# Reading the interface between a minibinder and esterase TesA

The starting design is a 92-residue minibinder that rests its third and fourth helices against a largely helical surface of esterase TesA from Eubacteriales. Every structure and effect on binding described here comes from a prediction model, not from laboratory measurement.

Target sequence: MKLVAIGDSITEGYPFSRQESWVKYLAEELKCEVINQGIKGDFTKGMLERFERDVLTYMPTHVIVLGGANDAYEEISLKQVSENFRRMIELSKKKNIIPILGLPTPSLLPEEERFLEDYRKWLIEYAAKESILMIDFYSPFRLRINAGQAAELFVDEVHPSKMGYAFMGEIASQIWKSWKII

Starting binder: SRFREFIDELRAAVDRDEVDVDEIEEIFERMVEETGVAPGHTFMFDAPVELYREAKAATDDPDERRSLADDFRFHMVYLIFNLRQEAAARDQ

The predicted pose of the binder on its target:
Amino acid sequence: MKLVAIGDSITEGYPFSRQESWVKYLAEELKCEVINQGIKGDFTKGMLERFERDVLTYMPTHVIVLGGANDAYEEISLKQVSENFRRMIELSKKKNIIPILGLPTPSLLPEEERFLEDYRKWLIEYAAKESILMIDFYSPFRLRINAGQAAELFVDEVHPSKMGYAFMGEIASQIWKSWKII
Amino acid sequence: SRFREFIDELRAAVDRDEVDVDEIEEIFERMVEETGVAPGHTFMFDAPVELYREAKAATDDPDERRSLADDFRFHMVYLIFNLRQEAAARDQ
């Protein structure tokens, strides 16, 4: 089993190194190769443009696609963002790579979060209707924020702390293991 | 199987015209107690349920409440898809 995780700064592990990313945590829990293809500042369009180079060439069994935070910050339309996600999923399926969609973690910036909410609604609906595997990073983080724990999970309004990245890793690992009981 | 019977109960509850999160939670809790459920499926259940309750309580706008219920249904349909995969694995 070989995984690629494609995304932005929140996949890369910013402001820390890839060693602190949820991707490293997941790789350790699954005891398999997981290639971290997070790029700080990337958009869904950029992820799509590099998808062949950074995902398809590795011939992984699975790809985790977690994006949209920078799109939301720049207020990119749902129409554009959803098309970019759809295209990445289609490319994966054509190569017999199992696609997995991540629901983005919350932003503490209200305007960005409004756009992320629209993207998440679409992602959930798309995953459910098309039977695409999904990792919900959002709901557990939102609950912790509502309980007053934002300062423990974030180093700024959008980027996880080390504890936040470990929590993402736990979420991904628990969900993944439910698939592997199969 | 008893596990599949719970999945059928969950689906029936999710398909009702009005979402009853207390009914859905009661079914899921019985399922966990009687048959067990993979821990990742517990993550898929617990957080969306609590978020739905909090968000619904924070608004009286019927359009917002309807949108929240629809989002919650998608989460539960997705959970049921995963539970059916678990059921298939148990059959083997």

Residues named here with numbers above 100 belong to the target, and the rest to the binder. On helix 3, Met44 lies against target Ile175, Ala47 and Leu51 cover the patch around Ser139 and Leu143, and Glu54 hydrogen-bonds to Asn146. Helix 4 lays aromatic side chains along the stretch from Ile124 to Met134, while its Asn82 hydrogen-bonds to Trp179. Each round edits the baseline, meaning the best design so far.

## Round 1

With leucine in place of Phe43 and tyrosine in place of Val77, predicted association with the target improves greatly. Phe43 has no stable contact, whereas Leu43 nestles against target Ile171 and Ile175, plausibly because a smaller aliphatic side chain fits this greasy patch. Tyr77 only grazes Ala128, which valine rests on, and neighbouring Tyr78 gains contact with Ile124. Both edits carry forward, with the credit undivided.

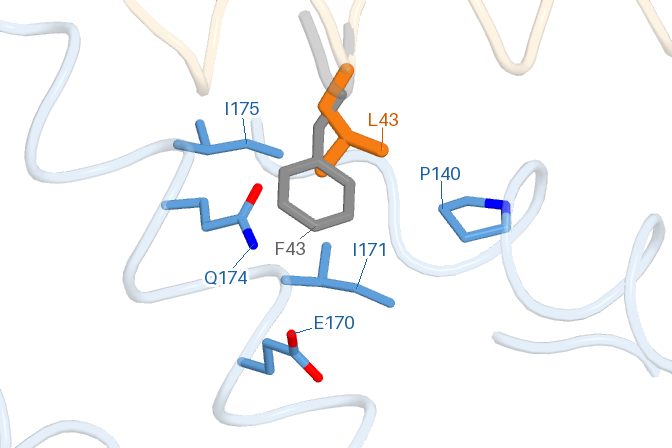
Leucine (new, orange) in place of Phe43 (old, gray), with target residues including Ile171 and Ile175 in blue. Here and below, any dashes link polar atoms that lie close in one sampled model; only those that persist from model to model count as bonds in the text.

## Round 2

Given isoleucine in place of Leu43 and histidine in place of Leu51, the model expects much weaker binding. It cannot place the variant reliably, so the new contacts are unknown. Polar histidine may suit the Ser139, Arg142 and Leu143 patch less well than leucine, and isoleucine's earlier branching may spoil the fit against Ile171 and Ile175. The baseline stands.

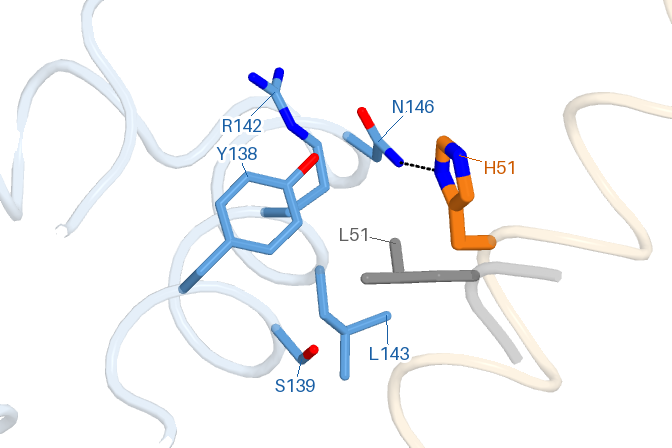
Histidine in place of Leu51, near target Ser139, Arg142 and Leu143.

## Round 3

As a result of arginine in place of Met44 and serine in place of Glu54, much predicted affinity is lost. No dependable pose emerges. Arginine would bring charge to hydrophobic Ile175, and serine is probably too short to keep the hydrogen bond to Asn146. Neither edit is kept.

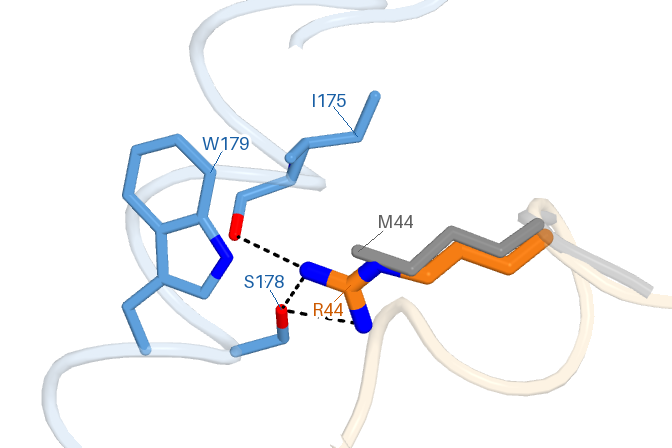
Arginine in place of Met44, near target Ile175, Ser178 and Trp179.

## Round 4

Introduced into the baseline, histidine in place of Pro39 and tyrosine in place of Asn82 produce a large loss in predicted binding. His39 meets Gln174 more fully than proline does, while Tyr82 leans on Leu133 and Trp179 without asparagine's hydrogen bond. Backbone hydrogen bonds to Ser178 replace the one from the His41 side chain, Leu51 gains Tyr138, and Tyr78 leaves Ile124. The added packing may not repay the lost bond to Trp179. Both edits are dropped.

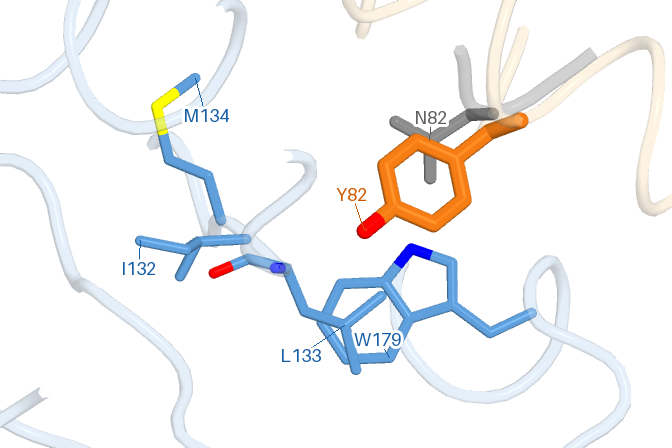
Tyrosine in place of Asn82, near target Leu133 and Trp179.

## Round 5

With tryptophan in place of Leu43, asparagine in place of Ser67 and arginine in place of Tyr78, modelled association deteriorates sharply. The binder's position becomes uncertain. In the baseline, Ser67 hydrogen-bonds to Lys121, while Tyr78 spans Ile124, Ala127, Ala128, Leu133 and Met134 and hydrogen-bonds to the Met134 backbone. Arginine seems a poor substitute on that nonpolar surface, and tryptophan may crowd Ile171 and Ile175. The baseline stays.

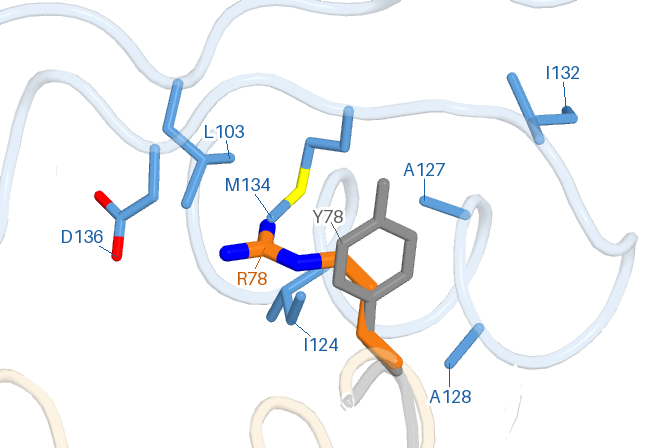
Arginine in place of Tyr78, overlaid on the earlier pose, near target Ile124, Ala128 and Met134.

## Round 6

Given lysine in place of Leu43 and isoleucine in place of Pro48, expected binding is greatly diminished. There is no trustworthy pose, but lysine would put a charge against the target's Ile171 and Ile175. Pro48 only brushes Asp136 and Ser139, so any effect there might involve helix shape. The edits are discarded.

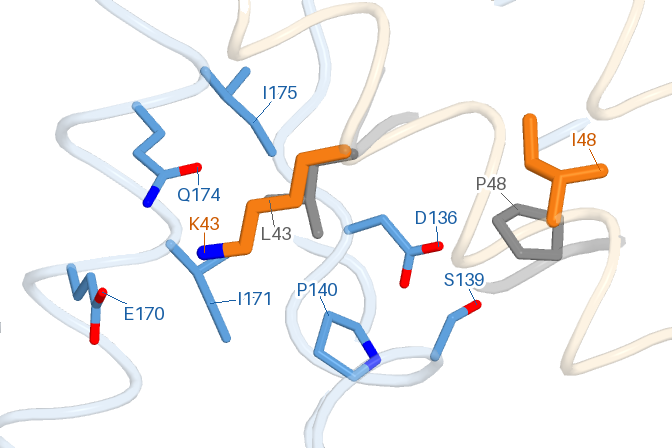
Lysine in place of Leu43 and isoleucine in place of Pro48, overlaid on the earlier pose, near target Ser139, Ile171 and Ile175.

## Round 7

As a result of glutamate in place of both Arg2 and Arg16, and valine in place of Thr42, predicted affinity is gained. None of these positions touches the target consistently, before or after, so contacts do not explain the gain. All three edits join the baseline.

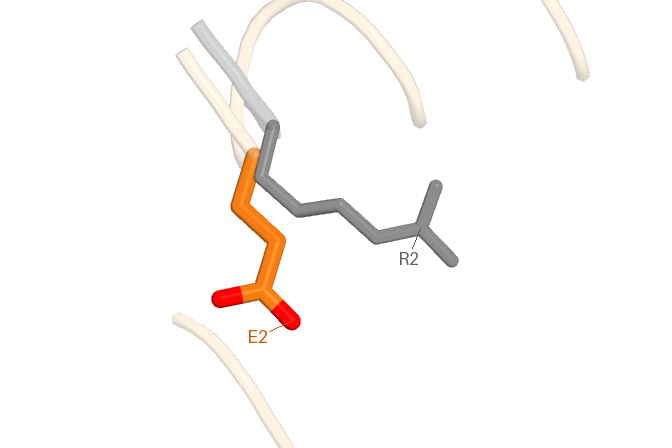
Glutamate in place of Arg2, with no target residue close enough to draw.

## Round 8

Introduced into the baseline, tyrosine in place of Leu43 and histidine in place of Phe74 produce a large loss in computed binding. Tyr43 sits against Gln174 instead of Ile175. His74 retains Glu125 but lacks phenylalanine's contacts with Ile124 and Lys129. Either change could be responsible, and neither is kept.

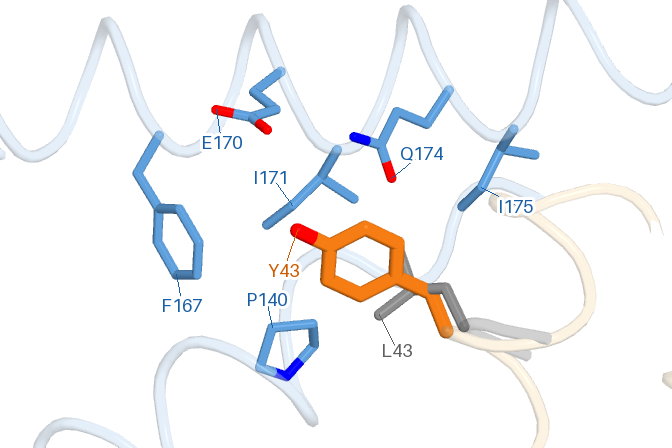
Tyrosine in place of Leu43, near target Ile171, Gln174 and Ile175.

## Round 9

With arginine in place of Leu43, glutamine in place of Ala47 and methionine in place of Phe74, predicted association deteriorates markedly. The model finds no convincing arrangement. Arginine may be unwelcome beside Ile175, and glutamine may be too large where alanine meets Ser139 and Pro140. Methionine also removes the ring lying along Ile124, Glu125 and Lys129. The baseline is unchanged.

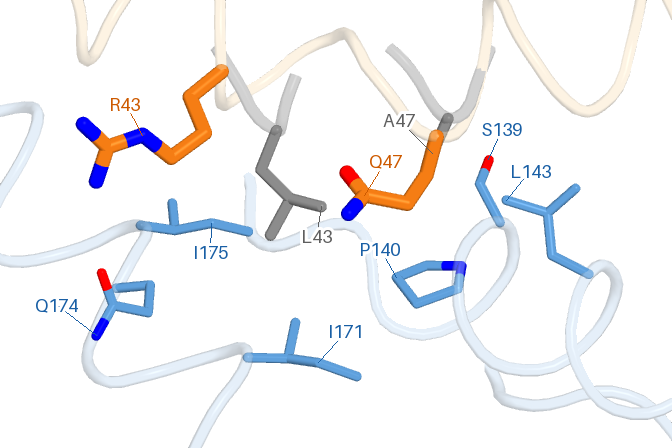
Glutamine in place of Ala47 and arginine in place of Leu43, near target Ser139, Pro140 and Ile175.

## Round 10

Given aspartate in place of Leu51 and leucine in place of Asn82, the model expects far weaker binding. The pose is unresolved, but chemistry suggests possible costs. Aspartate would have to shed water to cover leucine's patch of Tyr138, Ser139, Arg142 and Leu143, and the Leu82 side chain cannot hydrogen-bond to Trp179. Both edits are set aside.

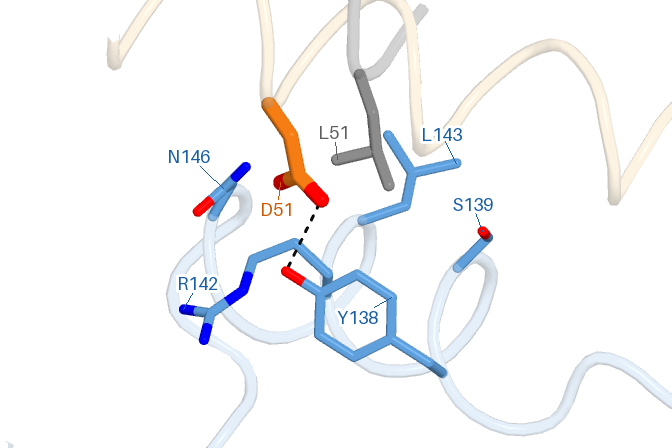
Aspartate in place of Leu51, near target Tyr138, Arg142 and Leu143.

## Round 11

As a result of arginine in place of Leu51 and tryptophan in place of Phe81, predicted affinity falls steeply. Again the binder has no reliable placement. Arg51 could repel target Arg142, and tryptophan may overfill phenylalanine's seat on Ser131 and Leu133. The baseline remains.

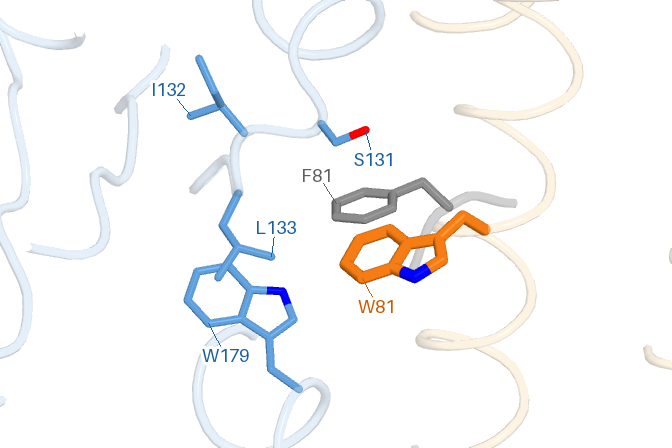
Tryptophan in place of Phe81, near target Ser131, Ile132 and Leu133.

## Round 12

Introduced into the baseline, serine in place of Pro39 and glutamine in place of Phe74 produce a gain in predicted binding. Where proline skims Gln174, Ser39 makes a backbone hydrogen bond, plausibly using the amide hydrogen that proline lacks. Gln74 keeps only Glu125, and Tyr78 loses Leu133. Because histidine at 74 gives up the same contacts, this hints that Tyr43 is the costlier edit in round 8. Both new edits carry forward.

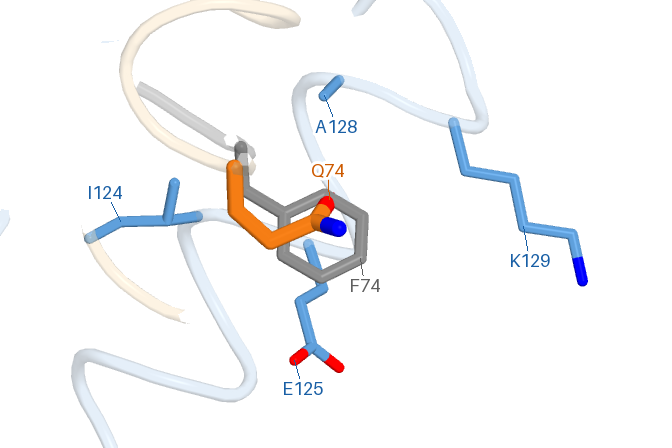
Glutamine in place of Phe74, near target Ile124, Glu125 and Lys129.

## Round 13

With arginine in place of each of Pro48, Gln74 and Ala89, modelled association seems to hold. Arg48 hydrogen-bonds to Ser139, where proline simply rests. Arg74 adds a salt bridge to Glu125 and reaches Lys121 and Ile124, while Arg89 newly touches Ile181 and Tyr78 bonds to the Ile132 backbone. Losses may offset these gains: Gly40 releases Ser178, Leu43 leaves Ile175, and Ala47 leaves Pro140. The edits are not adopted.

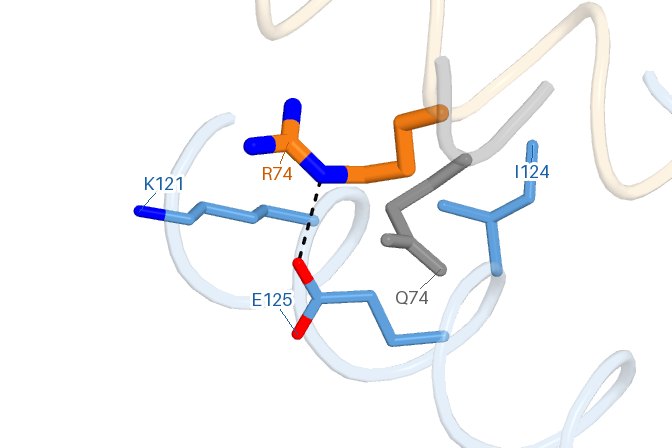
Arginine in place of Gln74, near target Lys121, Ile124 and Glu125.

## Round 14

Given leucine in place of Glu50, aspartate in place of Ser67 and tryptophan in place of Ala89, expected binding is essentially unaltered. Leu50 meets Leu143 as glutamate does, Asp67 gives up a faint touch on Lys121, and Trp89 finds Lys180. These positions appear tolerant, and the baseline stands.

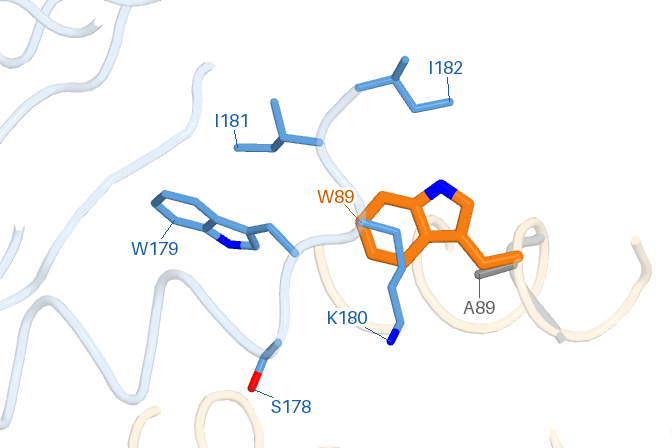
Tryptophan in place of Ala89, near target Lys180 and Ile181.

## Round 15

As a result of proline in place of Ser39, tyrosine in place of His75 and valine in place of Phe81, predicted affinity is neither appreciably gained nor lost. Pro39 forfeits the bond to Gln174, and Val81 keeps Ser131 but loses Ile132 and Leu133. Tyr75 retains Ile124 and adds a hydrogen bond to Asp136, perhaps compensating alongside a new His41 backbone bond to Ser178. Leu43 shifts from Gln174 and Ile175 to Pro140, which Ala47 leaves. The edits are not kept.

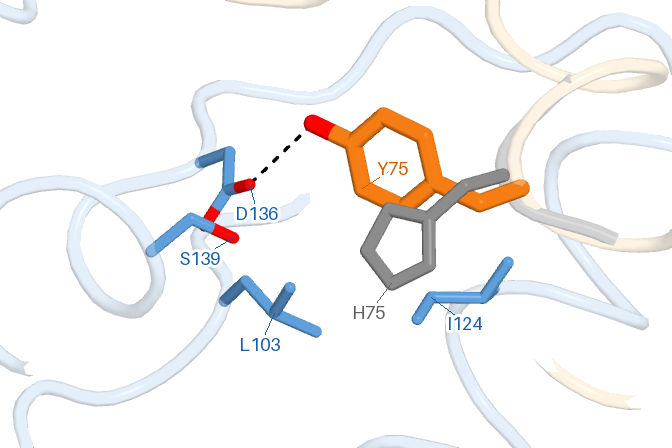
Tyrosine in place of His75, near target Ile124 and Asp136.

## What this target wants

The best design comes from round 12 and is predicted to bind far better than the start. It carries Glu2, Glu16, Ser39, Val42, Leu43, Gln74 and Tyr77, and its interface is modelled with confidence.

Final binder: SEFREFIDELRAAVDEDEVDVDEIEEIFERMVEETGVASGHVLMFDAPVELYREAKAATDDPDERRSLADDFRQHMYYLIFNLRQEAAARDQ

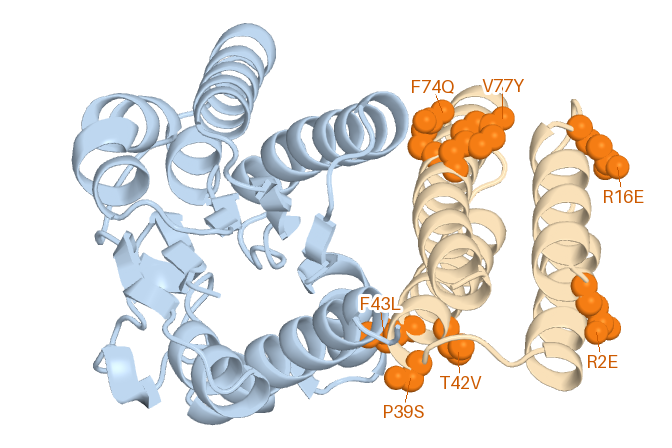
The final complex, with the target pale blue, the binder pale orange and side chains that differ from the start as orange spheres.

On helix 3, the predictions favor nonpolar side chains of modest size: Leu43 and Met44 against target Ile175, Ala47 against Pro140, and Leu51 against Leu143. Hydrogen bonds flank them, from the Ser39 and Gly40 backbone to Gln174 and Ser178, and from Glu54 to Asn146. On helix 4, they favor keeping Tyr78, which both packs and bonds at Met134, and Asn82 as a polar partner for Trp179. Asp71 pairs with Lys121, though no edit tests it. Positions 50, 67, 74 and 89 appear more forgiving.

The predictions discourage charge at 43, 44, 51 and 78, large rings at 43, and losing the hydrogen bond at 82. Because every round combines edits, these preferences remain inferences, and extra contacts alone do not guarantee better predicted binding.